User: The target is a polyketide cyclase from Pseudomonadota.

Target sequence: MLPARTFSITIARDWRALYEAIWQPEFFPRWASGLAESDLRREGEYWLADGPEGPIRIRFTPHNDYGVMDHHVDLGEGADVHVPLRIVENGAGAEVMLTMFRQPGMDDERFAADIRWINRDLKALKNLIERGGGLDIGA

Starting minibinder: MAFGYFFLKNSLERAVETLKKEDDPEIVLETLRRHFKLFKDEELLEELVDAWKNDRDEFEKMVLEAFDEKFEALQ

Backbone model:
């Protein structure tokens, strides 16, 4: 078991409409800093992103009715990082929730830095949806 | 996210160990470009390659400090 932190942000959009707008792998580079401006490419059941040491394989969750957008990042050598990412109803809006598992060897400084990045990414998603009229971005 | 600070910094540290033994400045530049992709700062990369040519131990310190500085500046 690894220590875990769950982060959330409230987005002023119907949760089903939000899910349909953002669930596809091609949307993630619009807000997820690690994939920003990446040429995300499909390869069978997984996707390739450009990593600093070569291509990284990512498995995304297929379309579903439960707001599940989890992905798994293959870091090589049998290492697989699960990133839970869920959308749930919050009244007329949505709550987006992300869980980070503290990886072995992640010291306090690196953990704190990743916390700041996650919160920034969630805020970027909120701003993209609420300010840019991103209601119909490639959905 | 897929590539947070932990992953990117560990990847850079491994690359620097390899670059200290590298002989080809074009390989050094390309490697640094991949690791510093988020920052889009070619002038910095040129400075780091020059440091690598002059002193490999100083280069290591400069690269790691520059990465942290650029990473913080993305705020």
């Amino acid at each position: 078991m690894l220590p875990a932190r769950t982060f959330s942000i409230t987005i002023a959009r119907d949760w089903r409409a939000l899910y349909e707008a953002i669930w596809q792998p091609e949307f993630f580079p619009r807000w997820a800093s690690g994939l920003a401006e990446s040429d995300l490419r499909r390869e069978g059941e997984y996707w390739l992103a450009d990593g600093p040491e070569g291509p990284i394989r990512i498995r995304f969750t297929p379309h579903n009715d439960y707001g599940v957008m989890d992905h798994h990042v293959d870091l090589g050598e049998g290492a697989d990082v699960h990133v839970p990412l869920r959308i749930v109803e919050n009244g007329a809006g949505a709550e987006v929730m992300l869980t980070m598992f503290r990886q072995p060897g992640m010291d306090d400084e690196r953990f704190a830095a990743d916390i700041r990045w996650i919160n920034r990414d969630l805020k970027a998603l909120k701003n993209l949806i609420e300010r840019g009229g991103g209601l119909d971005i490639g959905a | 996210m897929a590539f947070g600070y932990f992953f990117l910094k560990n990847s850079l540290e491994r690359a620097v160990e390899t670059l200290k033994k590298e002989d080809d400045p074009e390989i050094v530049l390309e490697t640094l470009r991949r690791h510093f992709k988020l920052f889009k700062d070619e002038e910095l990369l040129e400075e780091l390659v020059d440091a690598w040519k002059n002193d490999r131990d100083e280069f290591e310190k400069m690269v790691l400090e520059a990465f942290d500085e650029k990473f913080e500046a993305l705020q």

All structures and binding effects here are computed, not measured.

Can E13Y be regarded as beneficial for engaging the target?

Reply: No, it is predicted to be detrimental. Glu13, in the binder's first helix, forms a salt bridge with target Arg110, whereas tyrosine finds no lasting partner. Losing that charge pair is the likely cost.

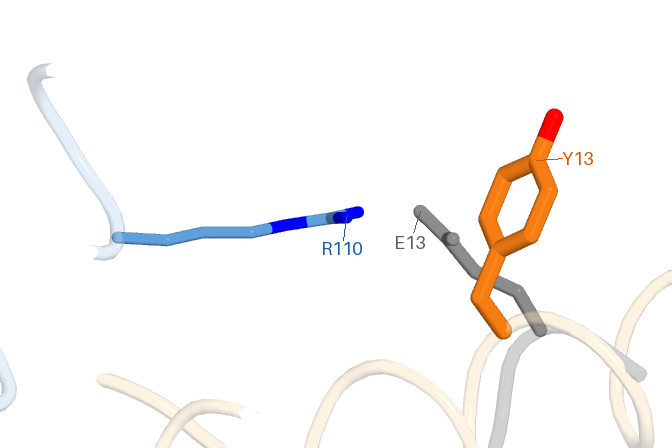
E13Y beside target Arg110, with the old side chain gray, the new one orange and target residues blue. Throughout, dashed lines are the polar contacts of just the one model drawn; a bond that most other predictions lack is treated as absent in the text.

User: Quick check on S11I: gain, loss, or wash?

Reply: A predicted loss. Ser11 in binder helix 1 hydrogen-bonds to target Glu53. Isoleucine still touches Glu53 but has no hydroxyl to offer, and binder Arg14 loses its salt bridge to the same residue. This carboxylate seems to need polar neighbors.

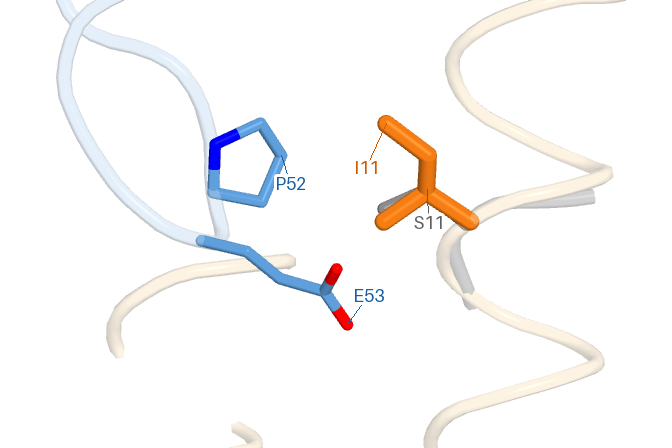
S11I with target Pro52 and Glu53.

User: What is the net effect of A2I on binding?

Reply: No net effect is predicted, so Ala2 stays. In the binder's N-terminal loop, alanine only grazes target Leu35, His71 and Val73. Isoleucine settles against these and Ile58, but the extra contact brings no evident benefit.

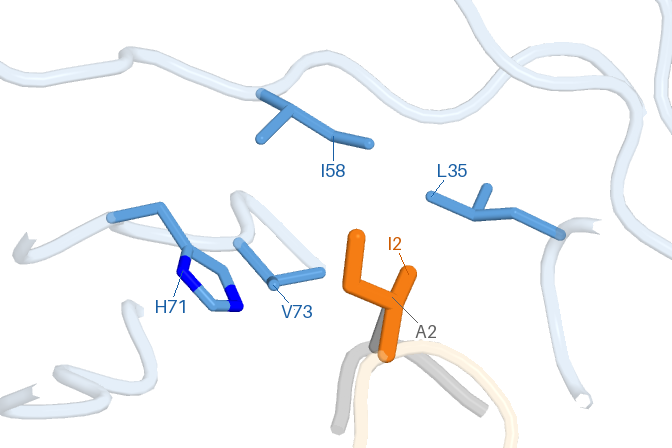
A2I among target Leu35, Ile58, His71 and Val73.

User: Is F6V beneficial?

Reply: No, it is computed to be detrimental. Phe6 in binder helix 1 lies against target Gln103, Gly105, Met106 and Arg110. Valine keeps the backbone hydrogen bond to target Asp114 and packs there, but loses Gln103 and Gly105, probably because it is too short to span that loop.

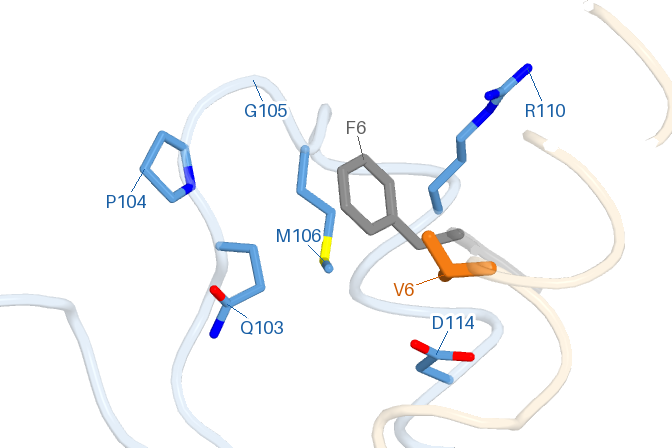
F6V with target Gln103, Gly105, Met106, Arg110 and Asp114.

User: H35F: gain, loss, or wash?

Reply: A modelled loss. At this position in binder helix 2, either ring rests on target Pro52. Elsewhere, binder Gln75 gains contact with target Arg116, while binder Lys37 loses its salt bridge to target Asp50, so the cost may be indirect.

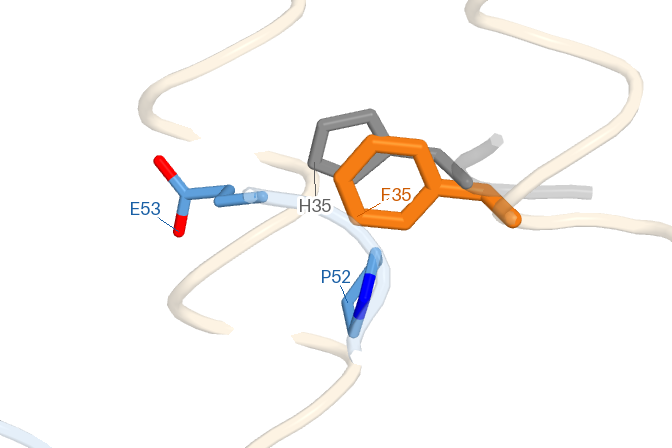
H35F near target Pro52 and Glu53.

User: What is the net effect of giving the baseline Y5H?

Reply: A large net loss in predicted binding. Tyr5 in binder helix 1 packs against target Arg110 and Ala113. Histidine keeps Ala113 and the backbone hydrogen bond to target Asp114, but trades Arg110 for Trp117. The smaller, more polar ring may cover this target helix less well.

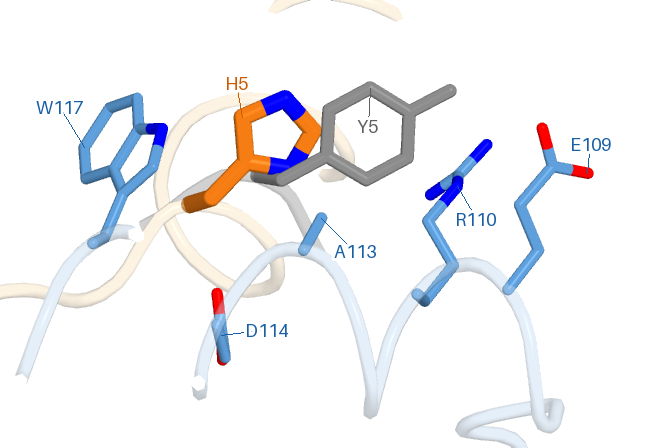
Y5H with target Arg110, Ala113, Asp114 and Trp117.

User: Can K9W be considered beneficial?

Reply: No, it is predicted to be strongly detrimental. Lys9 in binder helix 1 lies against target Arg110 despite their like charges. With tryptophan, the binder cannot be placed reliably, so contacts cannot explain the result.

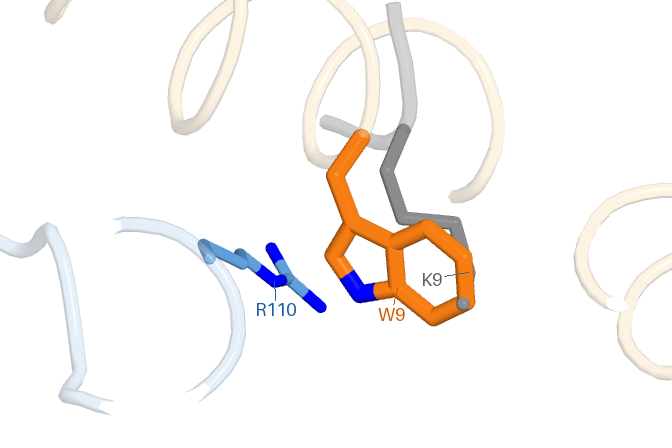
K9W near target Arg110, with the variant laid onto the earlier design's pose.

User: Is L74V a gain, a loss, or a wash?

Reply: A predicted wash, leaving the starting design as the baseline. Leu74 in binder helix 4 only brushes target Trp117 and Arg120, and valine brushes just Arg120. There seems to be little packing to lose.

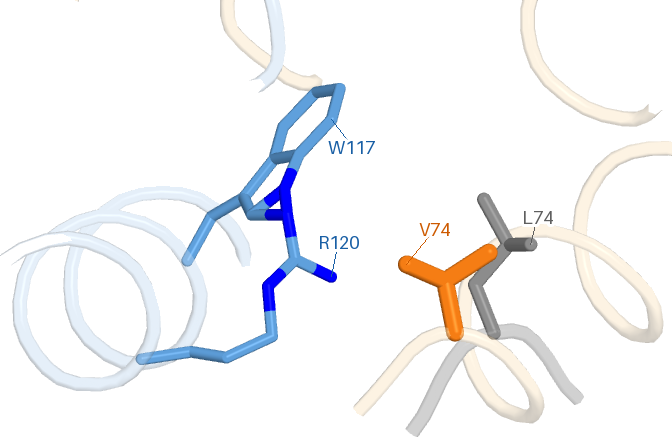
L74V beside target Trp117 and Arg120.

User: What does Q75L do to binding overall?

Reply: It gives a predicted net gain and becomes the baseline. The binder's terminal glutamine hardly reaches target Arg116 and Arg120, whereas leucine packs against Arg116 and Trp117. A nonpolar side chain plausibly suits the indole ring and the hydrocarbon part of arginine.

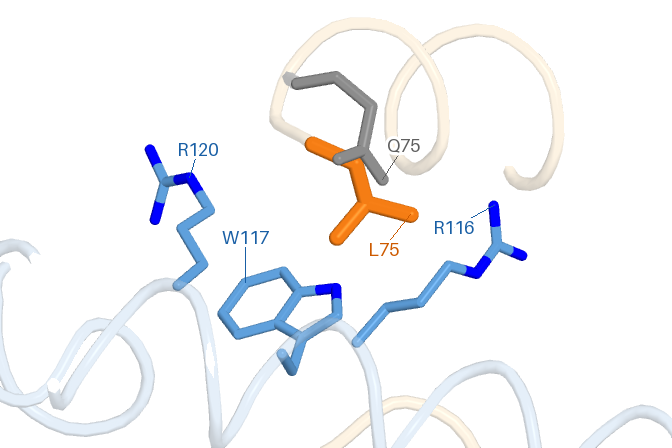
Q75L with target Arg116, Trp117 and Arg120.

User: Does M1F benefit this baseline?

Reply: No, it is predicted to be inconsequential, and Met1 stays. The binder's first residue moves from target Phe28, Ala32 and His71 to Val83 and Leu98, apparently exchanging one largely hydrophobic resting place for a comparable one.

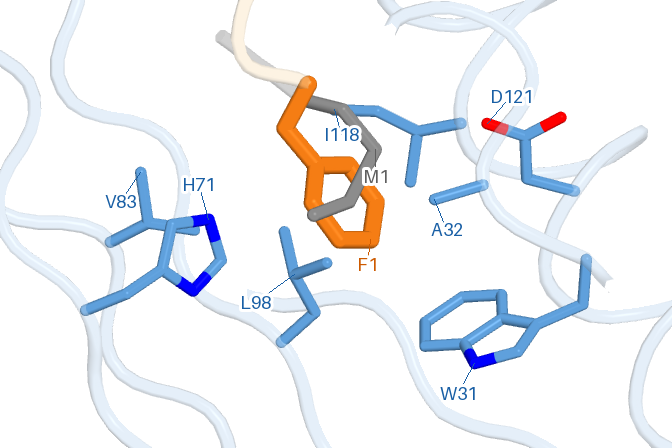
M1F among target Ala32, His71, Val83 and Leu98.

User: Quick check on K40Y: gain, loss, or wash?

Reply: A computed loss. Lys40, in a binder loop, forms a salt bridge with target Glu37, while tyrosine makes no stable contact. Nearby contacts rearrange, including a new salt bridge from binder Arg34 to target Asp50, but apparently do not compensate.

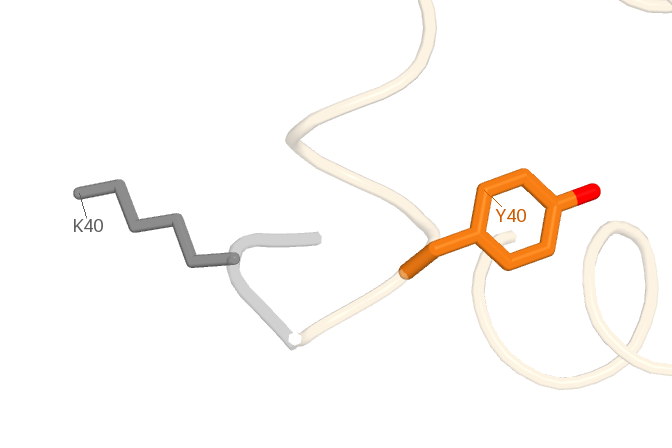
K40Y, with the old binder laid onto the new pose and no target residue close enough to draw.

User: What is the net effect of L74M?

Reply: A net gain in predicted binding, so it joins Q75L in the baseline. Binder Leu74 by now packs against target Trp117 and makes a backbone hydrogen bond to Arg120, and methionine does the same. The gains are nearby: binder Phe71 reaches target Ala113, and binder Leu75 reaches Arg120. Flexible, unbranched methionine may let its neighbors settle better.

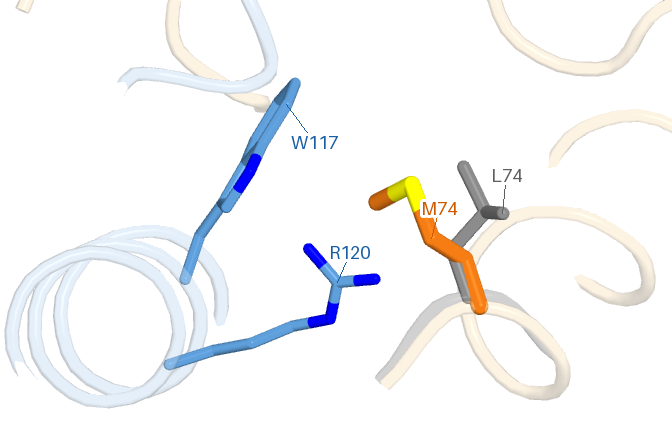
L74M beside target Trp117 and Arg120.

User: Can E13Q be regarded as beneficial?

Reply: No, it is modelled as strongly detrimental. Glutamine has nearly the same shape as glutamate but no charge, and the salt bridge to target Arg110 becomes a hydrogen bond. Binder Lys9 also stops packing against Arg110. Together with the E13Y round, this suggests that the negative charge itself matters.

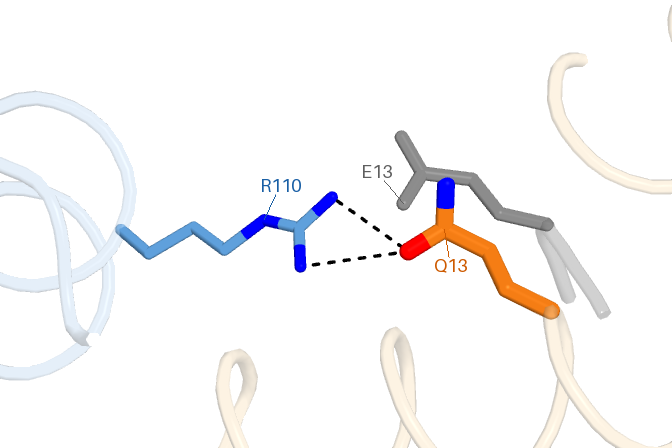
E13Q beside target Arg110.

User: G4Q: gain, loss, or wash?

Reply: A predicted gain, carried into the baseline. Gly4, just before binder helix 1, scarcely touches target Asp114 and Trp117. Glutamine packs against Asp114, and binder Phe3 picks up target Gly34 and Leu35. The side chain may fill unused space, and replacing glycine may also steady the loop.

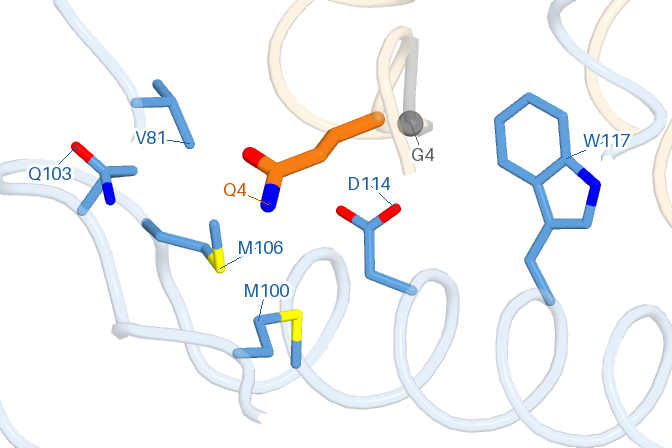
G4Q among target Val81, Met100, Gln103, Met106, Asp114 and Trp117.

User: What is the net effect of L75K?

Reply: A large net loss in computed binding. Binder Leu75 lies against target Arg116, Trp117 and Arg120, and lysine holds on to none of them. Its positive charge is probably unwelcome beside the arginines.

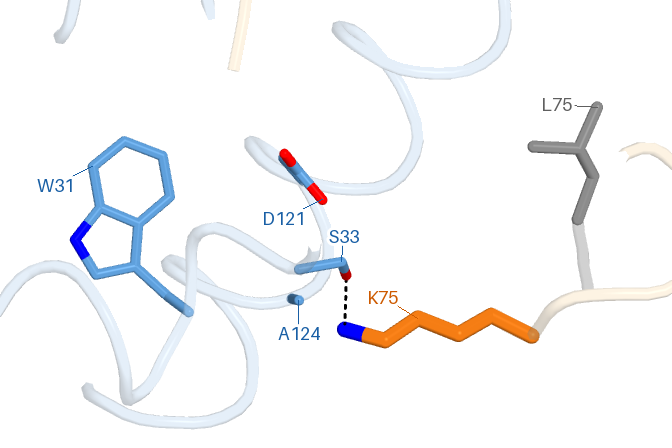
L75K with target Trp31, Ser33, Asp121 and Ala124, the old binder laid onto the new pose.

User: Is F6W beneficial for engaging the target?

Reply: No, it is predicted to be strongly detrimental. Tryptophan keeps most of binder Phe6's partners, losing target Gly105 and reaching the target's own Leu75, but the pose shifts and the binder's N-terminal contacts rearrange. Since valine also fares worse, the site appears sized for phenylalanine.

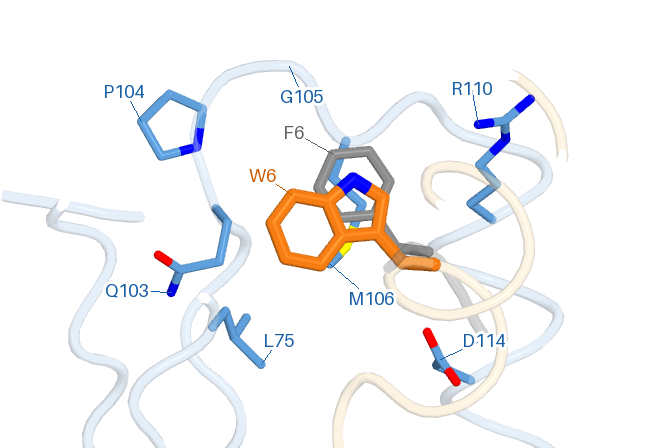
F6W with target Leu75, Gln103, Gly105, Met106, Arg110 and Asp114.

User: Is F71L a gain, a loss, or a wash?

Reply: A modelled loss. Phe71 in binder helix 4 spans target Ala113 and Trp117, while leucine keeps only Trp117. Contacts at the binder's N-terminus also change, but the simplest reading is that the broad ring covers this patch better.

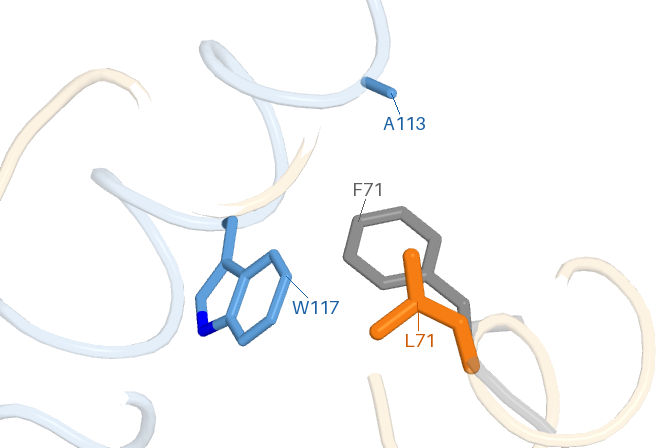
F71L beside target Ala113 and Trp117.

User: What is the net effect of adding A2F to the baseline?

Reply: A predicted net loss. Binder Ala2 now rests on target Leu35, and phenylalanine adds Phe28, Ala32, Ile58, Phe60 and His71. However, binder Met1, Phe3 and Lys37 lose packing against target Asp121, Leu35 and Glu37, respectively. The ring may fit only at other residues' expense; as with A2I, more contact here brings no improvement.

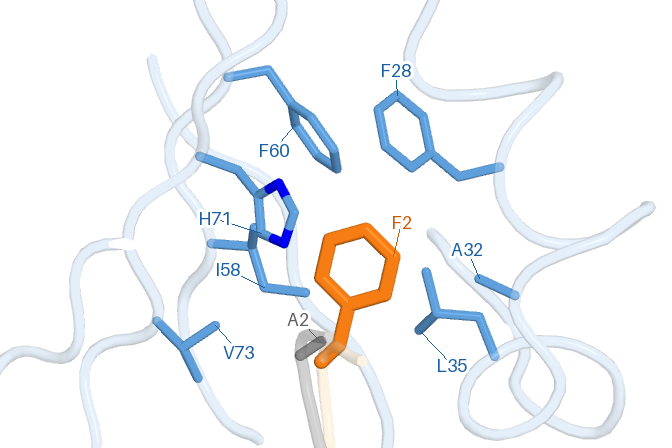
A2F among target Phe28, Ala32, Leu35, Ile58, Phe60 and His71.

User: Which design comes out best overall?

Reply: The one carrying the mutations G4Q, L74M and Q75L. It is predicted to bind far better than the start, with a confidently modelled interface.

Final sequence: MAFQYFFLKNSLERAVETLKKEDDPEIVLETLRRHFKLFKDEELLEELVDAWKNDRDEFEKMVLEAFDEKFEAML

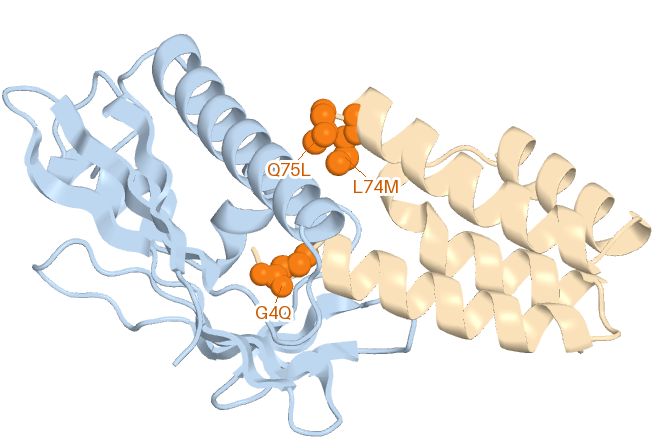
The whole final complex, with the target pale blue, the binder pale orange and side chains that differ from the start as orange spheres.

User: What does this target want from a binder?

Reply: The predictions favor close coverage of the target helix running from Arg110 to Arg120. On the binder, that means aromatic Tyr5 and Phe71, flexible Met74, nonpolar Leu75, and Gln4 against target Asp114. Binder Phe6 suits the loop around target Met106 better than the smaller or larger side chain tried.

They also favor matched polar partners: negative binder Glu13 for target Arg110, the binder's Ser11 hydroxyl and Arg14 for target Glu53, and positive binder Lys40 for target Glu37.

They argue against breaking those pairs, or placing lysine at binder position 75, tryptophan at 9 or phenylalanine at 35. Binder position 2 can stay small, since extra hydrophobic bulk there is predicted to be neutral at best.